Fitting an antibody to a POTRA domain of BamA

A lysine sits in a loop beside the helices that form most of this site, on a POTRA domain of the outer membrane protein assembly factor BamA from Haemophilus influenzae. The binder is an antibody Fv. All structures and binding effects here are computed, not measured, and may be mistaken.

Target: SIISDVKIKGNSVIPTEALKQNLDANGFKVGDVLIREKLNEFAKSVKEHYASVGRYNATVEPIVNTLPNNRAEILIQINED

Starting design: VH: EVQLVQSGAEVKKPGASVKVSCKASGYFLTNAAIHWVRQAPGQGLEWMGRIDDGDGTPNYAQKFQGRVTMTRDTSISTAYMELSRLRSDDTAVYYCARLRSGYWGQGTLVTVSS VL: QSVLTQPPSVSEAPRQRVTISCSGSSSKFESMRIHWYQQLPGKAPKLLIYYNNLLEAGVSDRFSGSKSGTSASLAISGLQSEDEADYYCAAEDLDDRYTVFGGGTKLTVL

A model of the two together, with the target as the first chain:
Amino acid sequence: SIISDVKIKGNSVIPTEALKQNLDANGFKVGDVLIREKLNEFAKSVKEHYASVGRYNATVEPIVNTLPNNRAEILIQINED
Amino acid sequence: EVQLVQSGAEVKKPGASVKVSCKASGYFLTNAAIHWVRQAPGQGLEWMGRIDDGDGTPNYAQKFQGRVTMTRDTSISTAYMELSRLRSDDTAVYYCARLRSGYWGQGTLVTVSS
Amino acid sequence: QSVLTQPPSVSEAPRQRVTISCSGSSSKFESMRIHWYQQLPGKAPKLLIYYNNLLEAGVSDRFSGSKSGTSASLAISGLQSEDEADYYCAAEDLDDRYTVFGGGTKLTVL
């Protein structure tokens, strides 16, 4: 699927701009081919970052909404402990 | 704010080496690929190579193979480009960039003169 | 061996439309992804268009990109004096992890 949109919710400790730039650089920019395994790895990396600043119960859930014509929307849902 | 911040200008003699650093300021998760692009005075952009965001494997333009080394230290979010056996025609501004995401460093002027 | 060819210069009157071409000589050009950068004097390049025709966030929709066969184009409509700059295409080969820049095009708004 081709990524048509990327949204991030629930973050404040990590600014949206920082998360957006990291998503873009790791292959999750609008227009990229979605690779779900890499998206799950990215989410784990974000969770590990929260742990490194003392937020051990933070959750980072990538949600993929598939759309017609091989498109996908991505939501990164964060709960910052 | 997210920025790529490069080390300062350098003046070198022919035959020396230069190592330019590129720090991802404001990043907390950066292991993203960093490209190095240079621009001689009055000339166009010239791709030198990249260092991969996965296992840190570099890919160099053939012109620079054997003279360039690209490395990174993920613990301080910093990439390095070292160019050896400098010649006067290596005088240029050296940029680090994340080409696909559109983030560029401010550039580092390297002047090679006798 | 990939070579990207751009015209050295183009010019056009204010409020008109100009196109800047970028052509590849390699059979791999069709599989490569084209990006376009604007460089103002003394500044680092700025991404305008990526992946052939996608507009970068915050960039005016007066800029557009297209790719067909062995050629790609950057179009700028409603030309303004602030558009005077050098423009570069870049082709990215994802398989070989290699990038090449075109020679650049100087745009003059007359």
């Amino acid at each position: 699927s081709i990524i048509s949109d990327v949204k991030i919710k629930g973050n404040s400790v990590i600014p949206t701009e920082a998360l957006k730039q990291n998503l873009d650089a790791n292959g999750f920019k609008v227009g990229d081919v979605l690779i779900r395994e890499k998206l799950n790895e990215f989410a784990k990396s974000v969770k590990e970052h929260y742990a490194s600043v003392g937020r051990y119960n933070a959750t980072v859930e990538p949600i993929v909404n598939t759309l017609p014509n091989n498109r996908a929307e991505i939501l990164i849902q964060i709960n910052e402990d | 704010e997210v920025q790529l911040v490069q080390s300062g200008a350098e003046v070198k003699k022919p035959g020396a080496s230069v190592k330019v650093s590129c720090k991802a300021s404001g990043y907390f998760l950066t292991n993203a690929a960093i490209h190095w692009v240079r621009q001689a005075p009055g000339q166009g952009l010239e791709w030198m190579g990249r260092i991969d965001d996965g296992d840190g494997t570099p890919n160099y333009a053939q012109k620079f193979q054997g003279r360039v080394t690209m490395t990174r230290d993920t613990s301080i979010s910093t990439a390095y480009m070292e160019l050896s056996r400098l010649r006067s025609d290596d005088t240029a501004v050296y940029y680090c960039a994340r080409l696909r995401s559109g983030y560029w460093g401010q550039g580092t002027l390297v002047t090679v003169s006798s | 061996q990939s070579v990207l060819t751009q015209p050295p210069s183009v010019s056009e009157a204010p409020r008109q439309r100009v196109t800047i071409s970028c052509s590849g000589s390699s059979s791999k050009f069709e599989s490569m992804r084209i990006h376009w950068y604007q460089q103002l004097p003394g500044k680092a390049p700025k991404l305008l268009i990526y992946y052939n025709n996608l507009l970068e966030a915050g960039v005016s929709d007066r800029f557009s990109g297209s790719k067909s066969g062995t050629s790609a184009s950057l179009a700028i409509s409603g030309l303004q004096s602030e558009d005077e700059a050098d423009y570069y295409c870049a082709a990215e080969d994802l398989d070989d992890r290699y990038t090449v820049f075109g020679g650049g095009t100087k745009l003059t708004v007359l």

Numbering runs sequentially along each chain. Binder residues carry VH or VL, and all others belong to the target. Each candidate is made from the current lead, initially the starting design, and compared with it.

Problem: VL Y50, in the framework, lies against K29 and hydrogen-bonds to the V30 backbone. VL Y51, in CDR-L2, rests on G31 and D32 and hydrogen-bonds to D32. Is VL Y50G + VL Y51G an improvement or a regression?

Solution: A large predicted regression, with no reliable binding pose. Removing both rings probably leaves the target loop unsupported, though their separate contributions are unknown.

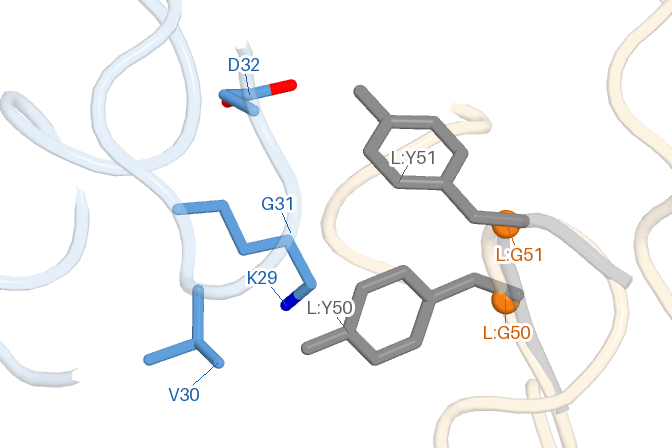
VL Y50G + VL Y51G overlaid near K29 to D32, with old side chains gray, new ones orange and target residues blue. Throughout, dashed lines are the polar contacts of just the one model drawn; the text follows the consensus of the predictions, so the two can differ.

Problem: VH F28, in CDR-H1, packs against H49, and VH R98, in CDR-H3, grazes A25. After VH F28Y + VH R98S, does the binder hold the target more or less avidly?

Solution: Far less avidly, the prediction suggests, and the pose is uncertain. Either the added hydroxyl or the lost arginine could be responsible.

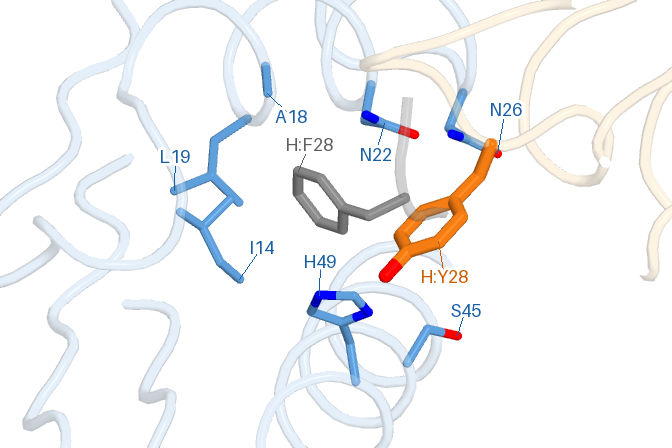
VH F28Y overlaid near N22, S45 and H49.

Problem: VH Y27, in CDR-H1, brushes N22, while VH R100, in CDR-H3, brushes K29. Predict the consequence of VH Y27F + VH R100A for target engagement.

Solution: Much weaker predicted engagement, without a dependable pose. Such light contacts do not explain the loss, and neither mutation can be singled out.

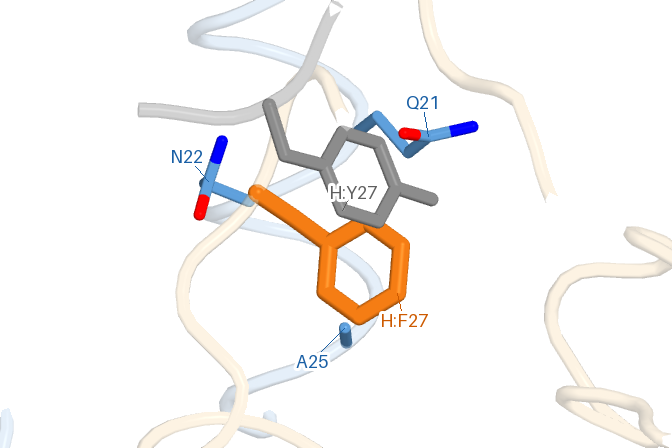
VH Y27F overlaid near Q21, N22 and A25.

Problem: VH L29, in CDR-H1, sits against V46 and H49 on a target helix. Would VH L29P disrupt binding?

Solution: No, predicted binding looks undisturbed, and the lead stays. Proline only skims N26 and S45, so the leucine's packing seems dispensable at this stage.

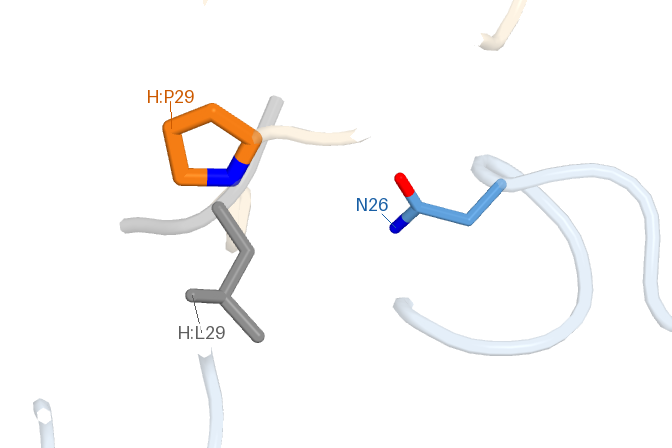
VH L29P overlaid near N26.

Problem: Next along the loop, VH T30 lightly touches N22. What does VH T30L do to the strength of the complex?

Solution: Nothing notable is predicted, so threonine stays. The new residue hydrogen-bonds to N26 through its backbone, which requires no particular side chain.

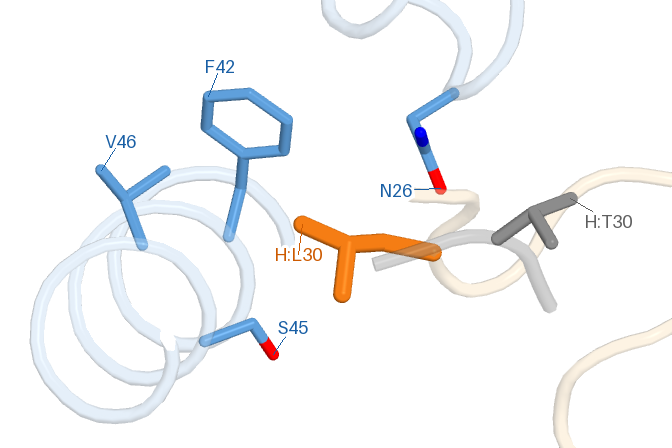
VH T30L overlaid near N26, F42, S45 and V46.

Problem: VL Y50 meets the K29 side chain and V30 backbone. Does VL Y50R hurt binding?

Solution: Yes, severely in the model, which finds no convincing pose. Arginine gives up the ring that likely supports the lysine's hydrocarbon stem, and brings like charges together.

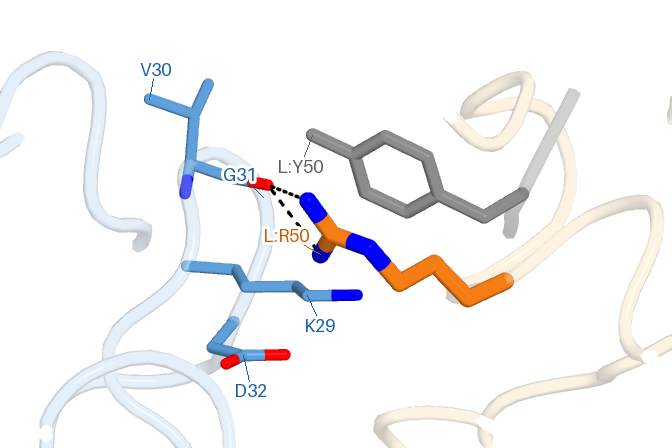
VL Y50R beside K29, V30, G31 and D32.

Problem: VL E56, in CDR-L2, forms a salt bridge with K29. Is VL E56R a step forward or back?

Solution: A long step back in predicted binding, with no settled pose. Reversing the charge presumably turns attraction to K29 into repulsion.

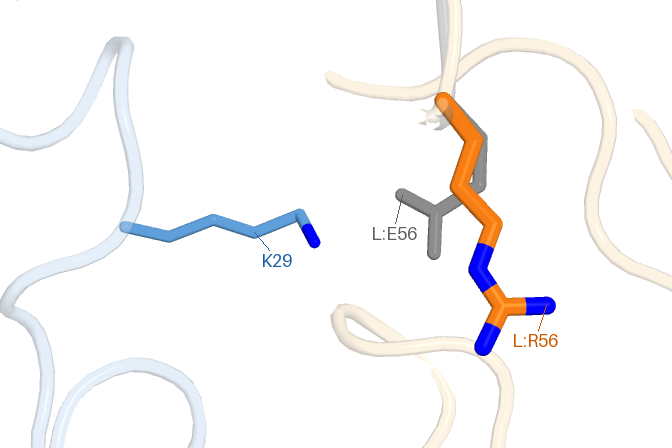
VL E56R overlaid near K29.

Problem: VH G26, in CDR-H1, has no lasting target contact, while VL Y50 holds K29 and V30. After VH G26F + VL Y50D, is binding tighter or looser?

Solution: Much looser, as modelled, and the pose is unresolved. A negative charge may be no substitute for the ring, although the bulky phenylalanine could also be at fault.

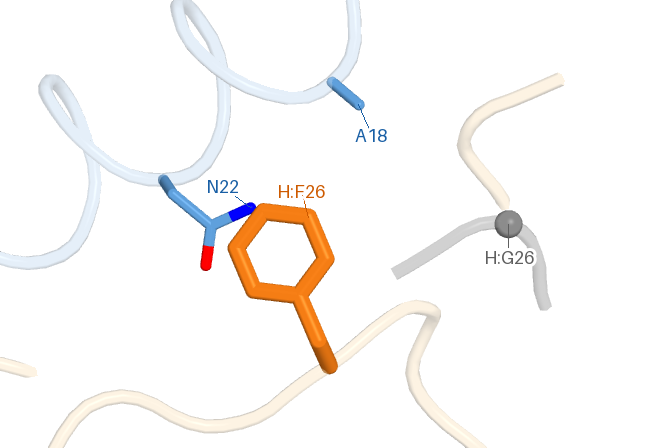
VH G26F overlaid near A18 and N22.

Problem: VH Y27 grazes N22, and VL E56 pairs with K29. What follows for engagement from VH Y27F + VL E56I?

Solution: Far weaker computed engagement, with no trustworthy pose. Isoleucine cannot form the salt bridge, a plausible cause, but the two mutations are not separated here.

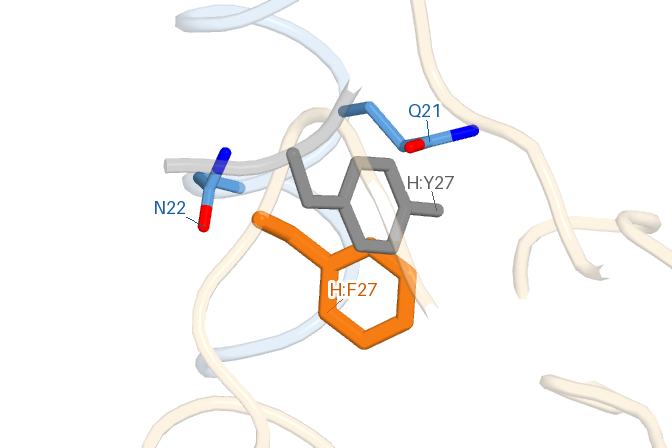
VH Y27F overlaid near Q21 and N22.

Problem: VL Y51 covers G31 and D32, and VL E56 balances the charge of K29. Would VL Y51S + VL E56R disrupt binding?

Solution: Yes, heavy disruption is predicted, and no clear pose emerges. VL E56R does this alone, so the candidate says little about serine.

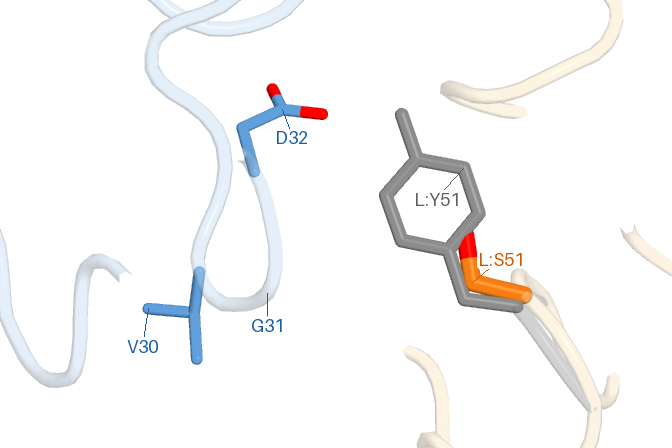
VL Y51S overlaid near V30, G31 and D32.

Problem: VH S101, in CDR-H3, rests against D24. What does VH S101Y do to the complex?

Solution: Its predicted strength hardly changes, and serine stays. Tyrosine reaches D24, A25 and K29. VL Y50 gains packing on V30 while VL Y51 loses its packing on D32, so the changes may cancel.

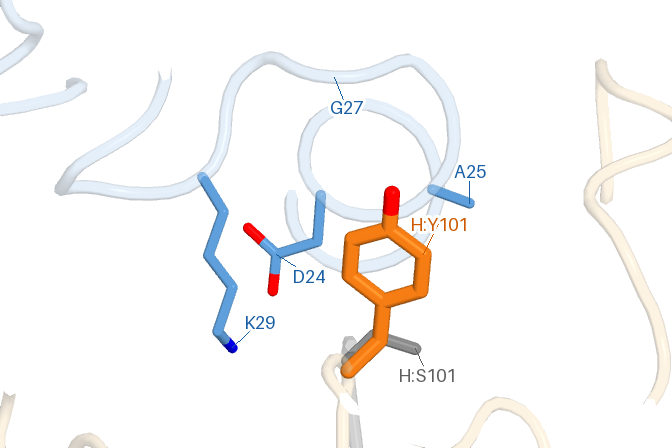
VH S101Y beside D24, A25, G27 and K29.

Problem: VH A32, in CDR-H1, sits against A25, and VL Y50 against K29. Does VH A32T + VL Y50K hurt binding?

Solution: Yes, greatly, according to a prediction that yields no firm pose. Lysine likely shares arginine's drawbacks beside K29, and threonine might also crowd A25.

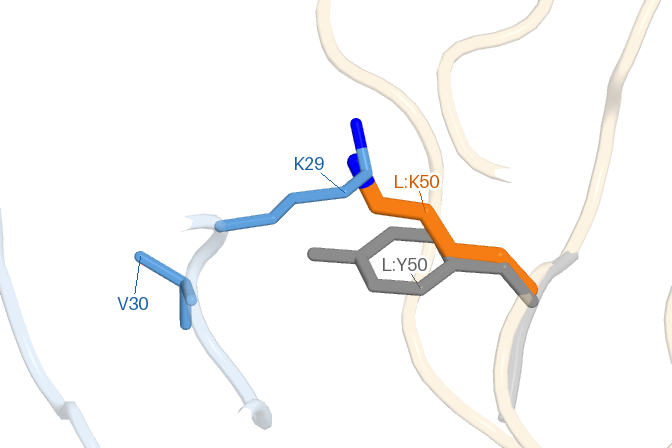
VL Y50K overlaid near K29 and V30.

Problem: Neither VH N31, in CDR-H1, nor VH G54, in CDR-H2, touches the target consistently. Is VH N31G + VH G54K an improvement or a regression?

Solution: A predicted improvement, and it becomes the current lead. Glycine grazes A25 and N26, lysine grazes N26, and VH L29 now packs against F42. The pair may let CDR-H1 settle closer, though neither can take the credit alone.

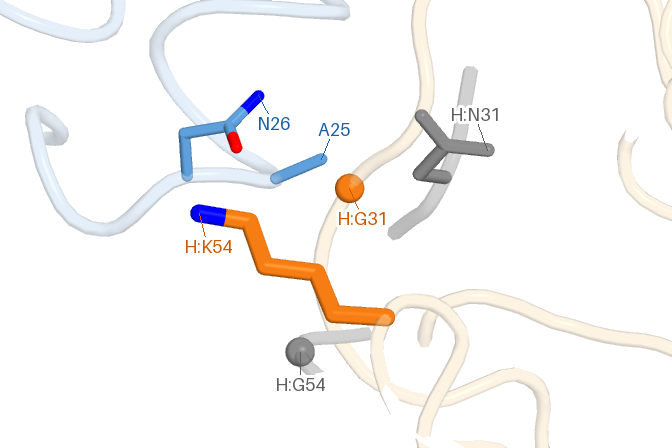
VH N31G + VH G54K beside A25 and N26.

Problem: VH G31 now lies lightly against A25 and N26. After VH G31D, does the binder hold on more or less avidly?

Solution: Far less avidly in the model, with no reliable pose. The similarly sized asparagine was accommodated earlier, so negative charge near D24 is a likelier cause than bulk alone.

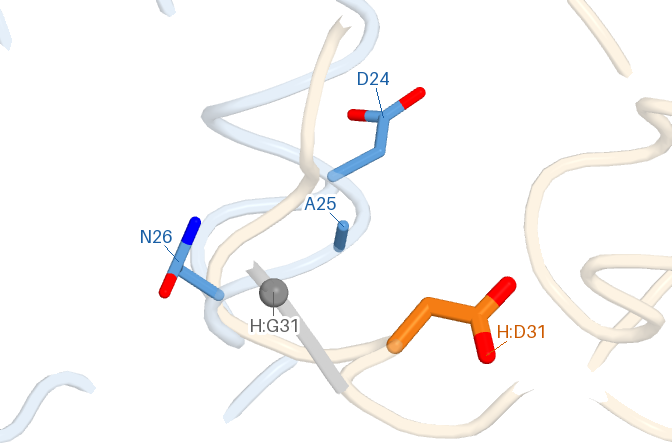
VH G31D overlaid near D24, A25 and N26.

Problem: VH Y103, in CDR-H3, leans on Q21, and VL Y50 contacts K29 and V30. Predict the consequence of VH Y103E + VL Y50H.

Solution: Much weaker expected engagement, and an uncertain pose. Histidine may be too short to reach the V30 backbone, but the glutamate could contribute too.

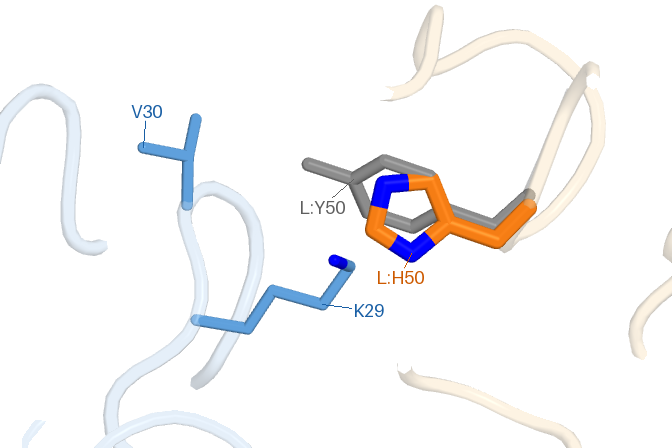
VL Y50H overlaid near K29 and V30.

Problem: VH L29 now packs against N22, F42 and H49, with a backbone hydrogen bond to N22. VH Y103 leans on Q21. Would VH L29I + VH Y103L disrupt binding?

Solution: No, it enhances predicted binding and becomes the current lead. Isoleucine keeps those contacts and adds S45, while the new leucine only brushes Q21. VH K54 gains a salt bridge with E41, VH R98 a hydrogen bond to N22, and VH R100 a backbone hydrogen bond to K29, while VH T30 loses its backbone bond to N26. These scattered changes suggest a reseated interface, attributable to neither mutation individually.

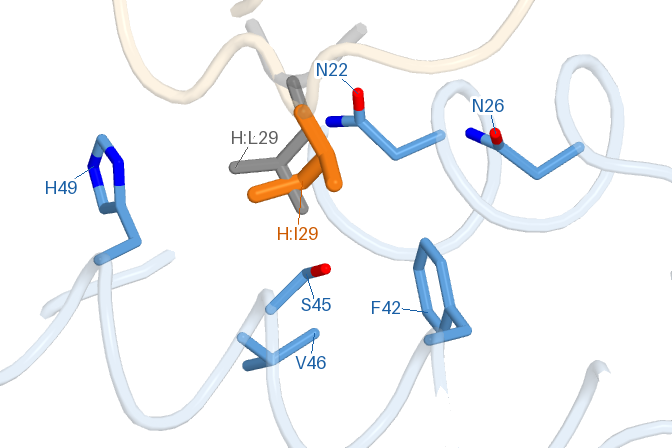
VH L29I beside N22, F42, S45, V46 and H49.

Problem: In the current lead, VH Y27 packs against V13, I14, P15, A18 and H49. It hydrogen-bonds to the V13 backbone and, through its own backbone, to N22. What does VH Y27F do to the strength of the complex?

Solution: It is predicted to strengthen it, and is kept. Phenylalanine retains the N22 bond and packs against I14, A18, L19, N22, V46 and H49, while VH I29 loses its packing on H49. Without the hydroxyl, the ring probably settles further into the largely hydrophobic space between the helices. The earlier losses involving VH Y27F may therefore reflect its partner mutations, or surroundings in which this ring scarcely met the target.

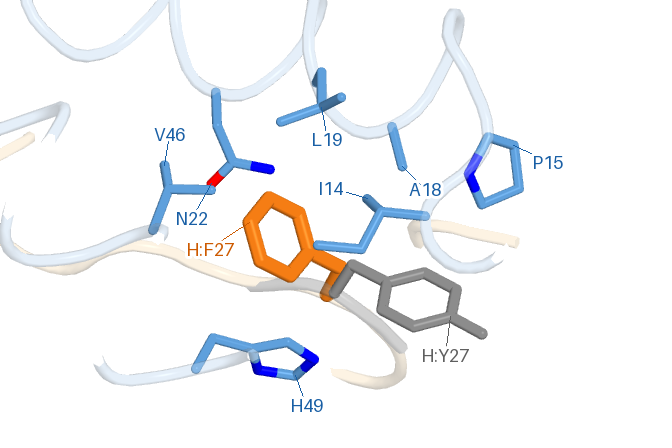
VH Y27F beside I14, A18, L19, N22, V46 and H49.

The best design overall carries VH Y27F + VH L29I + VH N31G + VH G54K + VH Y103L. Its predicted binding is far better than that of the starting design, and its interface is modelled with confidence.

Final design: VH: EVQLVQSGAEVKKPGASVKVSCKASGFFITGAAIHWVRQAPGQGLEWMGRIDDKDGTPNYAQKFQGRVTMTRDTSISTAYMELSRLRSDDTAVYYCARLRSGLWGQGTLVTVSS VL: QSVLTQPPSVSEAPRQRVTISCSGSSSKFESMRIHWYQQLPGKAPKLLIYYNNLLEAGVSDRFSGSKSGTSASLAISGLQSEDEADYYCAAEDLDDRYTVFGGGTKLTVL

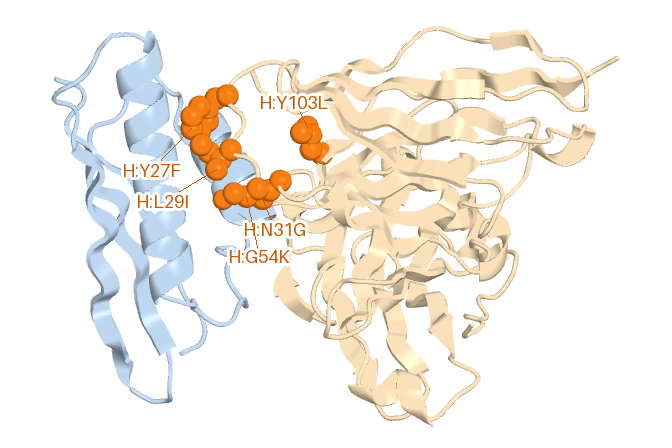
The final complex, with the target pale blue, the binder pale orange and side chains that differ from the start as orange spheres.

On the target's helices, the predictions favor hydrophobic side chains from CDR-H1: phenylalanine at VH 27 among I14, A18, L19, V46 and H49, and isoleucine at VH 29 against F42, S45 and V46, although proline was tolerated there earlier. Both residues anchor their backbones to N22. Beside A25, the favored design has small residues, VH G31 and VH A32. Polar CDR-H3 residues complete the fit, with VH R98 bonding to Q21 and N22, VH S101 to Q21, and VH R100 pairing with D32.

At the loop from K29 to D32, the predictions favor keeping tyrosines at VL 50 and VL 51 and glutamate at VL 56, with the tyrosine at VL 51 tested only in combinations. They argue against arginine facing K29 from VL 50 or VL 56, and against aspartate at VH 31. Extra bulk at VH 30 or VH 101 brings no predicted gain.